The starting design was a 65-residue minibinder with both helical and strand segments, and it had no reliably predicted way of sitting on its target, archaemetzincin, a zinc metalloprotease from Thermoprotei.

Starting binder: QKKSYIYIYGRINPYDPEAIREFLEFLLRLARHMEENGDDSYLIVHVRLDDDDDDDDDVEILRVQ

Target: MIFEVLPIELRTHSLVEVVKNLLVDVFEASVVVLPYVHAPQEFENVYRRQYDGLKLLNWSSRLRTTSTSILVGVADLDAYVPGLNFIFGIADPKEGVALVFLKRLRDSNELVGTKYVSRIKKEVLHEVGHVLGLRHCSNRRCVMAFSNSIYDTDFKEFKYCYKCYDLLIRLGYRVHRTYMLEQ

Predicted structure:
């Protein structure tokens, strides 16, 4: 399994390394970090101060360097689709692309730190889970659990429950067993 | 063959009918675009209501013909 990590408006190199190492550790994968990019300014709605998430998704999919990789875009910006207040992520499994938007994961009092890093890891595994074919999970400790608030995100772990883990294995993916929740 | 679909994860204001209509129109445009690219096009959407109420509803699973 090959991941390509694309930093979008993300200058914090340590966060990029966190995402790279997470994907290596969880999926036993090869991971390539792509060159830093700026989001096209024409995708920003200046009144909302948010980027159009679908336009970013389609644009970033063209930055994949191989047809068999999964692109994980990590964007330090705020995004939306029409009608939604904001989005945490958007993914196209057919194109093998997931985007994760960091701005809503940041506590105003925690600009850098373990809690913010933990939230990023959880959101990355959540969106990658969708690309790999997982849906939201009813187990509140599972990384695939839907989060209504940042407190729900803080409650869940960056591990897959037994059912989600088993589904990934049955779909043919490698997942290190330390990232399966203990029964 | 793998079905064409897009996951969207975000928040919607349930008390703003114009936002709801705009989102539904967006989903219809997206679904038509995906259909033009394949017969097995699907749209899977996970949104939550962005309010203070105890609301466990999901906006789920749109299927495009």
């Amino acid at each position: 399994m090959i991941f390509e990590v694309l930093p979008i408006e993300l200058r914090t190199h340590s966060l990029v390394e966190v995402v790279k190492n997470l994907l290596v550790d969880v999926f036993e994968a090869s991971v390539v970090v792509l060159p830093y990019v700026h989001a096209p300014q024409e995708f920003e709605n200046v009144y909302r101060r948010q980027y159009d998430g679908l336009k970013l998704l389609n644009w970033s999919s063209r930055l994949r360097t191989t047809s068999t990789s999964i692109l994980v875009g990590v964007a330090d910006l705020d995004a939306y689709v029409p009608g939604l207040n904001f989005i945490f992520g958007i993914a196209d499994p057919k194109e093998g692309v997931a985007l994760v938007f960091l701005k809503r994961l940041r506590d105003s009092n925690e600009l850098v730190g373990t809690k913010y890093v933990s939230r990023i890891k959880k959101e990355v595994l959540h969106e990658v889970g969708h690309v790999l074919g997982l849906r939201h999970c009813s187990n509140r400790r599972c990384v695939m659990a839907f989060s209504n608030s940042i407190y729900d995100t803080d409650f869940k772990e960056f591990k897959y429950c037994y059912k989600c883990y088993d589904l990934l294995i049955r779909l043919g993916y490698r997942v290190h067993r330390t990232y399966m929740l203990e029964q | 063959q793998k079905k064409s679909y897009i996951y969207i994860y975000g928040r919607i204001n349930p008390y703003d009918p114009e936002a709801i209509r705009e989102f539904l129109e967006f989903l219809l445009r997206l679904a038509r675009h995906m259909e033009e690219n394949g017969d097995d096009s699907y749209l899977i959407v996970h949104v939550r209501l962005d309010d203070d109420d105890d609301d466990d509803d999901d906006v789920e699973i749109l299927r495009v013909q």

All structures and outcomes here are computed predictions, untested by experiment. Each variant was built on the best design so far, the baseline, and compared with it.

The predicted affinity of His46Phe/Arg48Gln came out ahead of the start, and this variant became the baseline. The binder now had a defined pose, with both residues, on its second strand, facing the target. Phe46 lay against target His136 and Phe146, while Gln48 met target Phe146, Ser147 and Asn148 and hydrogen-bonded to the Ser147 backbone. A ring among rings and an amide beside exposed backbone both make chemical sense, but their contributions could not be separated.

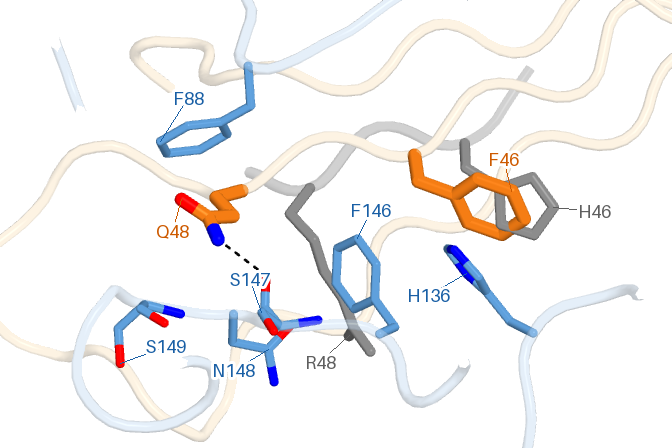
His46Phe/Arg48Gln near target His136, Phe146 and Ser147, with old side chains gray, new ones orange and target residues blue. These views use one predicted model apiece and draw its polar contacts as dashes; a bond that most other predictions lack is treated as absent in the text.

With Ile8Val in the binder's first strand, modelled affinity fell. Ile8 had rested on target Ile90, and valine touched both Ile90 and Val81, while binder Gln48 lost some contact with target Ser147. The contacts gave no clear explanation, though the smaller side chain may fill this hydrophobic patch less well.

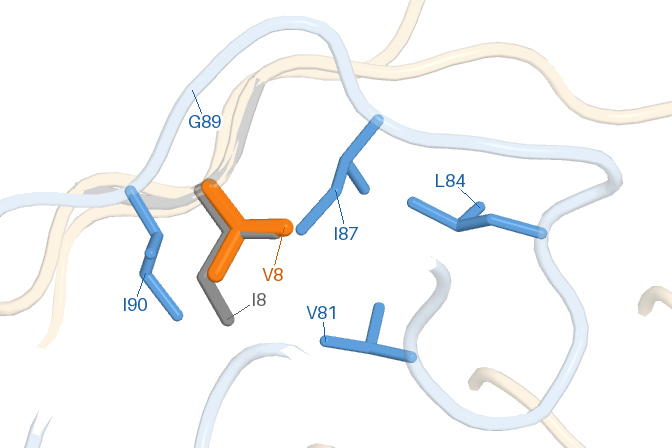
Ile8Val beside target Val81 and Ile90.

Predicted binding went down with Tyr7Phe/Ile8Val, and the pose became uncertain. In the baseline, binder Tyr7 paired its backbone with target Ala91 and leaned on Pro93 and His130. Since Ile8Val was unfavorable alone, the missing hydroxyl could not be singled out.

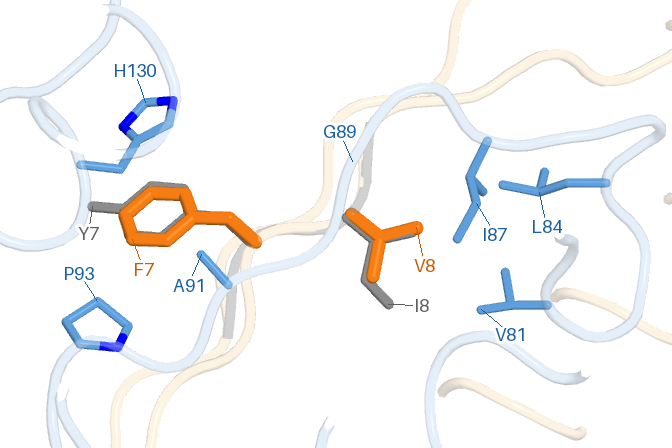
Tyr7Phe/Ile8Val with target Val81, Ala91, Pro93 and His130.

The Phe26Trp variant lost predicted affinity. From the binder's first helix, either ring reached target Leu54, Val81 and Pro82, and new contacts even appeared elsewhere. The larger indole perhaps fitted less comfortably, but the contacts did not explain the loss.

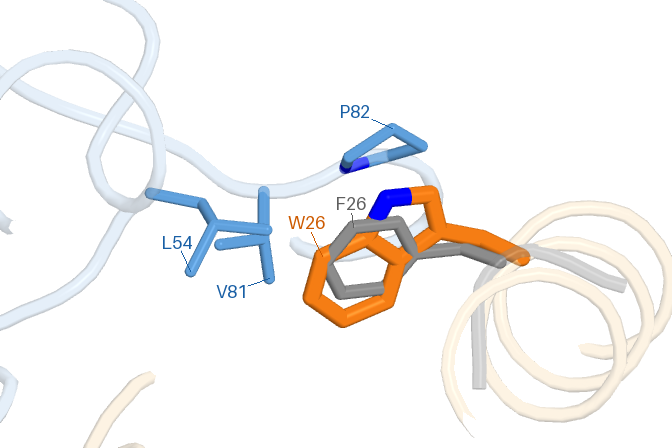
Phe26Trp against target Leu54, Val81 and Pro82.

Between Tyr5Met/Ile8Trp and the baseline, computed binding favored the baseline by far. Binder Tyr5 had touched and hydrogen-bonded to target Arg135, and Ile8 had met target Ile90; the variant could not be placed reliably. Tryptophan may have crowded the first strand's interface, although methionine also gave up the tyrosine hydroxyl.

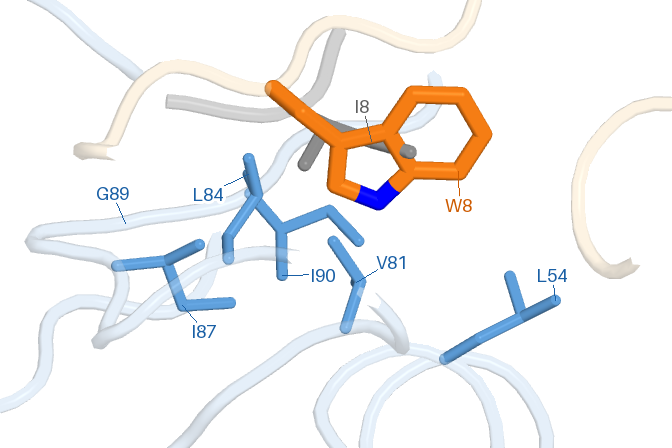
Ile8Trp among target Leu54, Val81, Ile87 and Ile90.

The expected affinity of Ala19Gln came out behind the baseline's. This helix alanine had only grazed target Gly83, and with glutamine no dependable pose emerged. There may be little room for a long polar side chain beside that target loop.

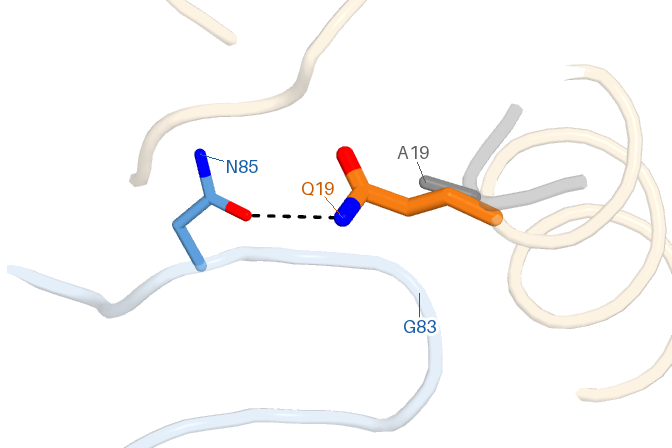
Ala19Gln near target Gly83 and Asn85.

When Leu30Trp went into the helix, predicted affinity rose, and the replacement was carried forward. Both side chains contacted target Leu54, which the broad ring plausibly covered better. Elsewhere, binder Ser4, Ile6 and Tyr9 picked up target Lys94, Leu57 and Glu123, respectively, while binder Phe23 left target Val81 and binder Asp39 lost its salt bridge to Lys94.

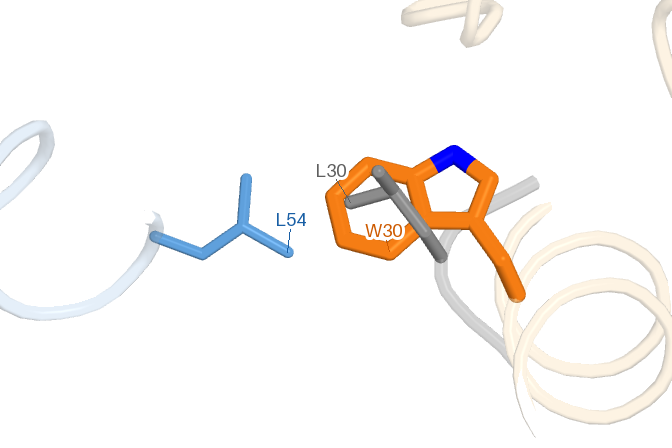
Leu30Trp beside target Leu54.

With Ile6Leu, modelled binding dropped sharply. This first-strand position kept target Asp92 but traded Leu57 for Ile90, and binder Gln48 lost target Phe88. The two residues are isomers, so shape was the likely issue, perhaps because beta-branched isoleucine suits a strand better.

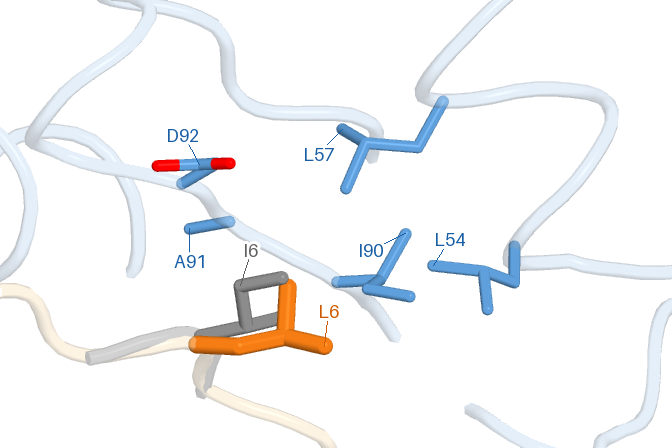
Ile6Leu with target Leu57, Ile90 and Asp92.

The Tyr9Asp/Trp30Phe variant lost a great deal of predicted affinity. Binder Tyr9 had contacted target Phe88, Glu123 and Phe146 and hydrogen-bonded to the Ser147 backbone. Aspartate kept the backbone pairing with target Phe88 and Gly89 and bonded to His136, but it gave up the ring contacts and brought negative charge near target Glu127. That seemed the likelier cause, since Phe30 still met target Leu54.

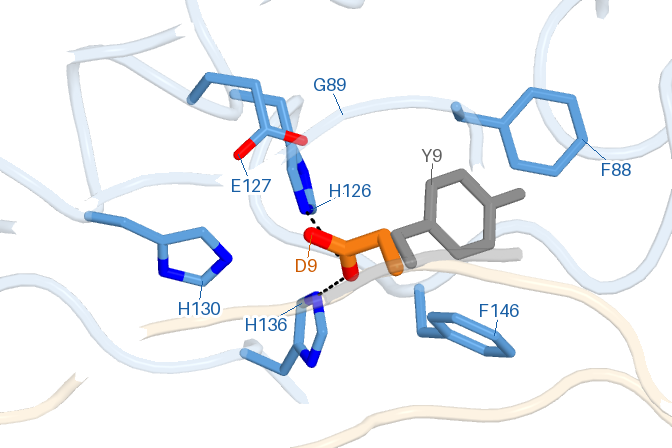
Tyr9Asp near target Phe88, Glu127, His136 and Phe146.

Setting Phe26Met/Gln48Arg against the baseline gave the baseline a large advantage in computed binding. The variant had no settled pose. It removed both the ring facing target Leu54, Val81 and Pro82 and the amide bonded to target Ser147, and either loss could have mattered.

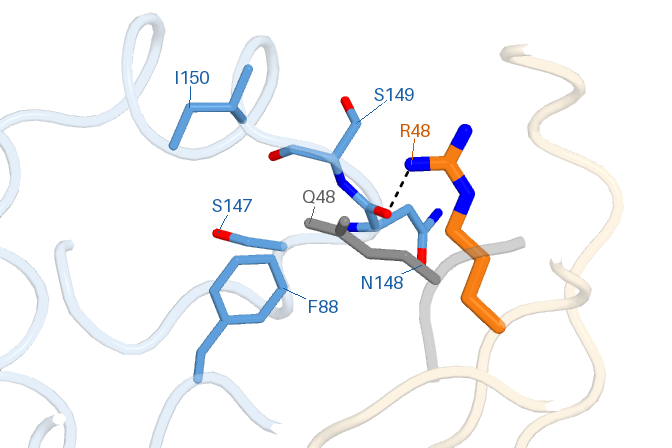
Gln48Arg beside target Phe88, Ser147, Asn148 and Ser149.

The predicted affinity of Ile6Met/Arg29Lys came out far behind. Met6 retained target Leu57 and Asp92 and added Ile90, while on the helix Lys29 lost arginine's glancing contact with target Pro82. These contacts hardly explained the drop, though methionine, like leucine, lacks beta-branching.

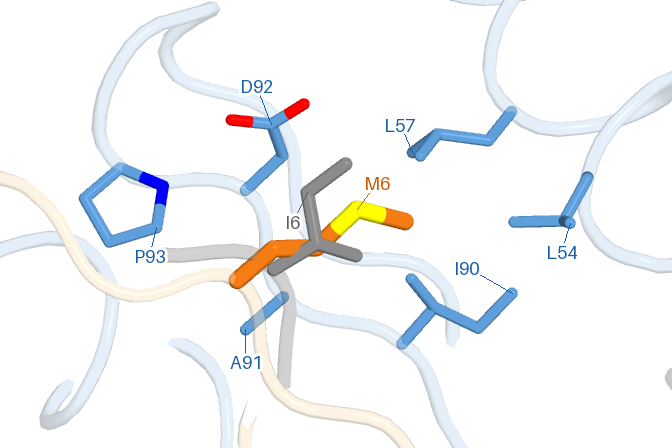
Ile6Met with target Leu57, Ile90 and Asp92.

Putting Tyr9Glu/Phe26Val into the binder made expected affinity fall steeply and left its placement uncertain. The rings that had met target Phe88 and Phe146 on one side, and Leu54, Val81 and Pro82 on the other, were both gone. Glutamate may also have been repelled by target Glu127.

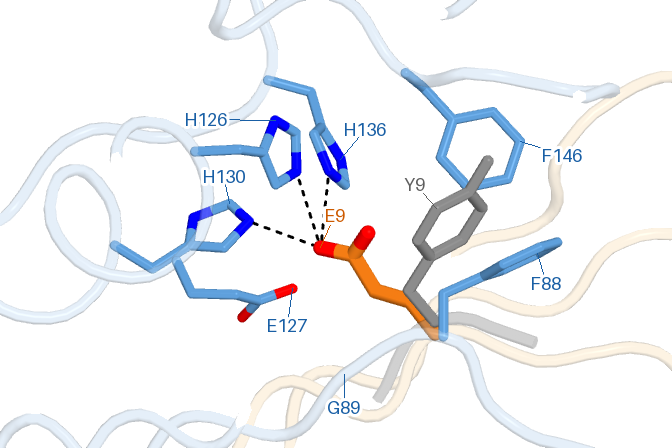
Tyr9Glu near target Phe88, Glu127 and Phe146.

Modelled binding went far down with Tyr5Phe/Gly10Arg, again without a trustworthy pose. Binder Tyr5 had only brushed the target around Pro93 and Arg135, and Gly10 had lain lightly against target Leu84, Phe86, Ile87 and Phe88. Arginine may not fit where the strand runs so close, but it was not tested alone.

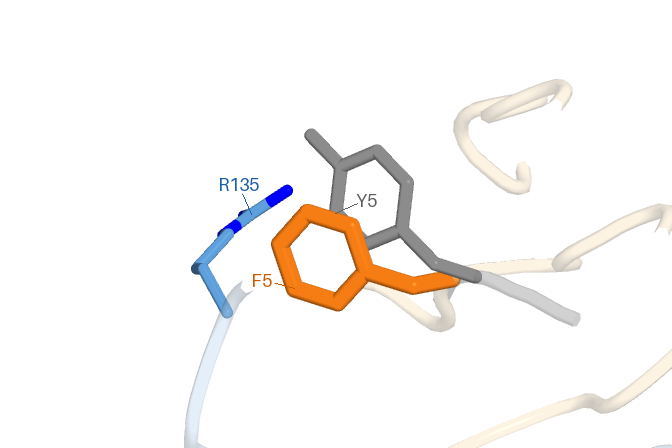
Tyr5Phe near target Arg135, with the variant laid onto the earlier design's pose.

The Tyr5Pro/Trp30Phe variant gained predicted affinity and became the baseline. Pro5 skimmed target Ala91, Asp92 and Pro93 but no longer reached Arg135, and Phe30 stayed on target Leu54. Binder Tyr7 gained contact with target Ala91, and binder Asp39 recovered its salt bridge to target Lys94. Proline may have steadied the start of the strand, though neither replacement could be credited separately.

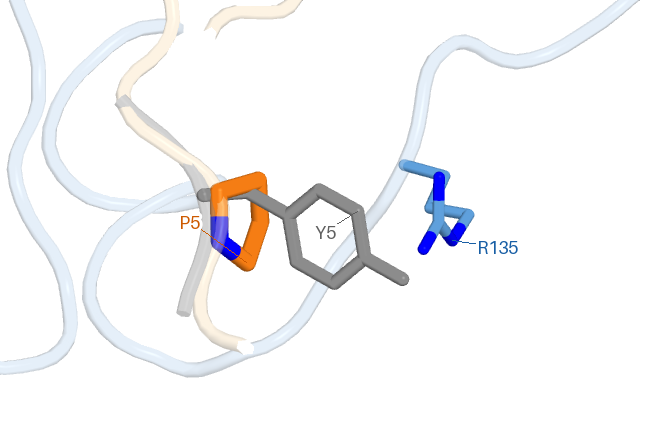
Tyr5Pro near target Arg135.

For Tyr9Asp/Phe26Ala against this baseline, predicted binding strongly favored the baseline. Asp9 hydrogen-bonded to target His126 and His136, but sat near Glu127 and lost the backbone pairing with Phe88 and Gly89. Ala26 kept only target Pro82, letting go of Leu54 and Val81. Charge repulsion and lost hydrophobic burial probably both contributed.

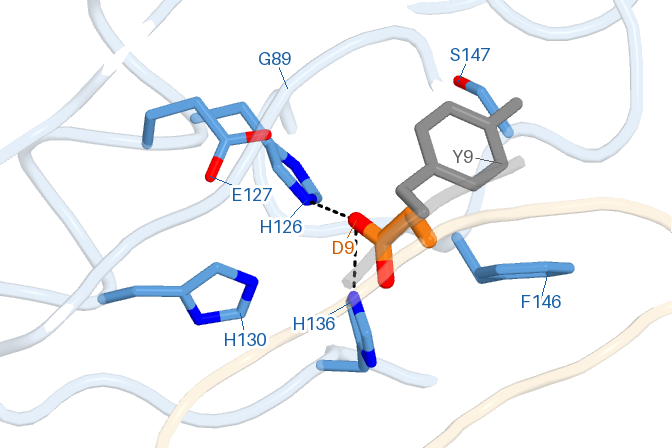
Tyr9Asp among target His126, Glu127, His136 and Phe146.

The computed affinity of Ile6Leu/Tyr7Phe came out behind. Leu6 added target Leu57 and Ile90, and Phe7 kept tyrosine's partners and added target Arg135, but binder Phe30 came off target Leu54. The strand's extra contacts may have come at the helix's expense.

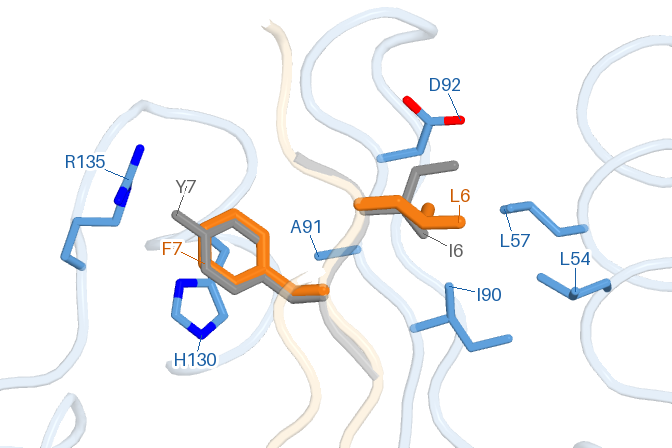
Ile6Leu/Tyr7Phe with target Leu57, Ile90, His130 and Arg135.

When Tyr7Gln/Ile8Val was introduced, predicted affinity fell a long way. Gln7 kept the backbone pairing with target Ala91 and hydrogen-bonded to His130, but lost tyrosine's close fit against Ala91 and Pro93. Val8 added target Ile87 to Val81 and Ile90. Losing the ring probably compounded the cost already seen for valine.

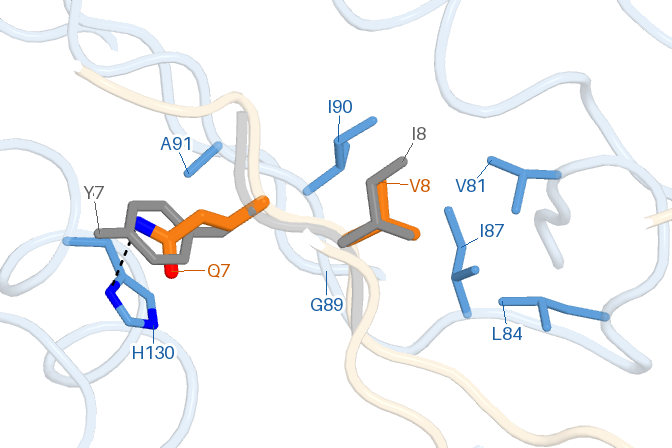
Tyr7Gln/Ile8Val with target Val81, Ile87, Ile90, Ala91 and His130.

The best design overall was therefore Tyr5Pro/Leu30Phe/His46Phe/Arg48Gln relative to the start, with far better predicted binding and a confidently modelled interface.

Final binder: QKKSPIYIYGRINPYDPEAIREFLEFLLRFARHMEENGDDSYLIVFVQLDDDDDDDDDVEILRVQ

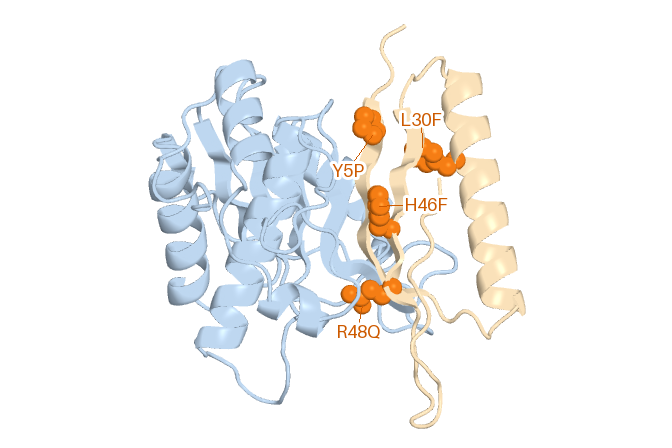
The final complex, with the target pale blue, the binder pale orange and side chains that differ from the start as orange spheres.

Taken together, the predictions favored a binder strand that pairs its backbone with the target's: Tyr7 with target Ala91, Tyr9 with target Phe88 and Gly89, and Arg11 with target Asn85 and Phe86. Along that strand they preferred isoleucine at 6 and 8, where even conservative replacements cost predicted affinity. Tyrosine at 7 and 9 and proline at 5 were also favored, though only on the evidence of paired replacements.

On the binder's helix, they favored phenylalanine at 26 against target Leu54, Val81 and Pro82, and an aromatic ring at 30 over Leu54. On the second strand they favored Phe46, against target His136 and Phe146, together with Gln48 bonded to the target's Ser147 backbone. They argued against tryptophan at binder position 26 and glutamine at 19 and, less directly, against an acid at 9 near target Glu127, a small residue at 26, and added bulk at 8 or 10.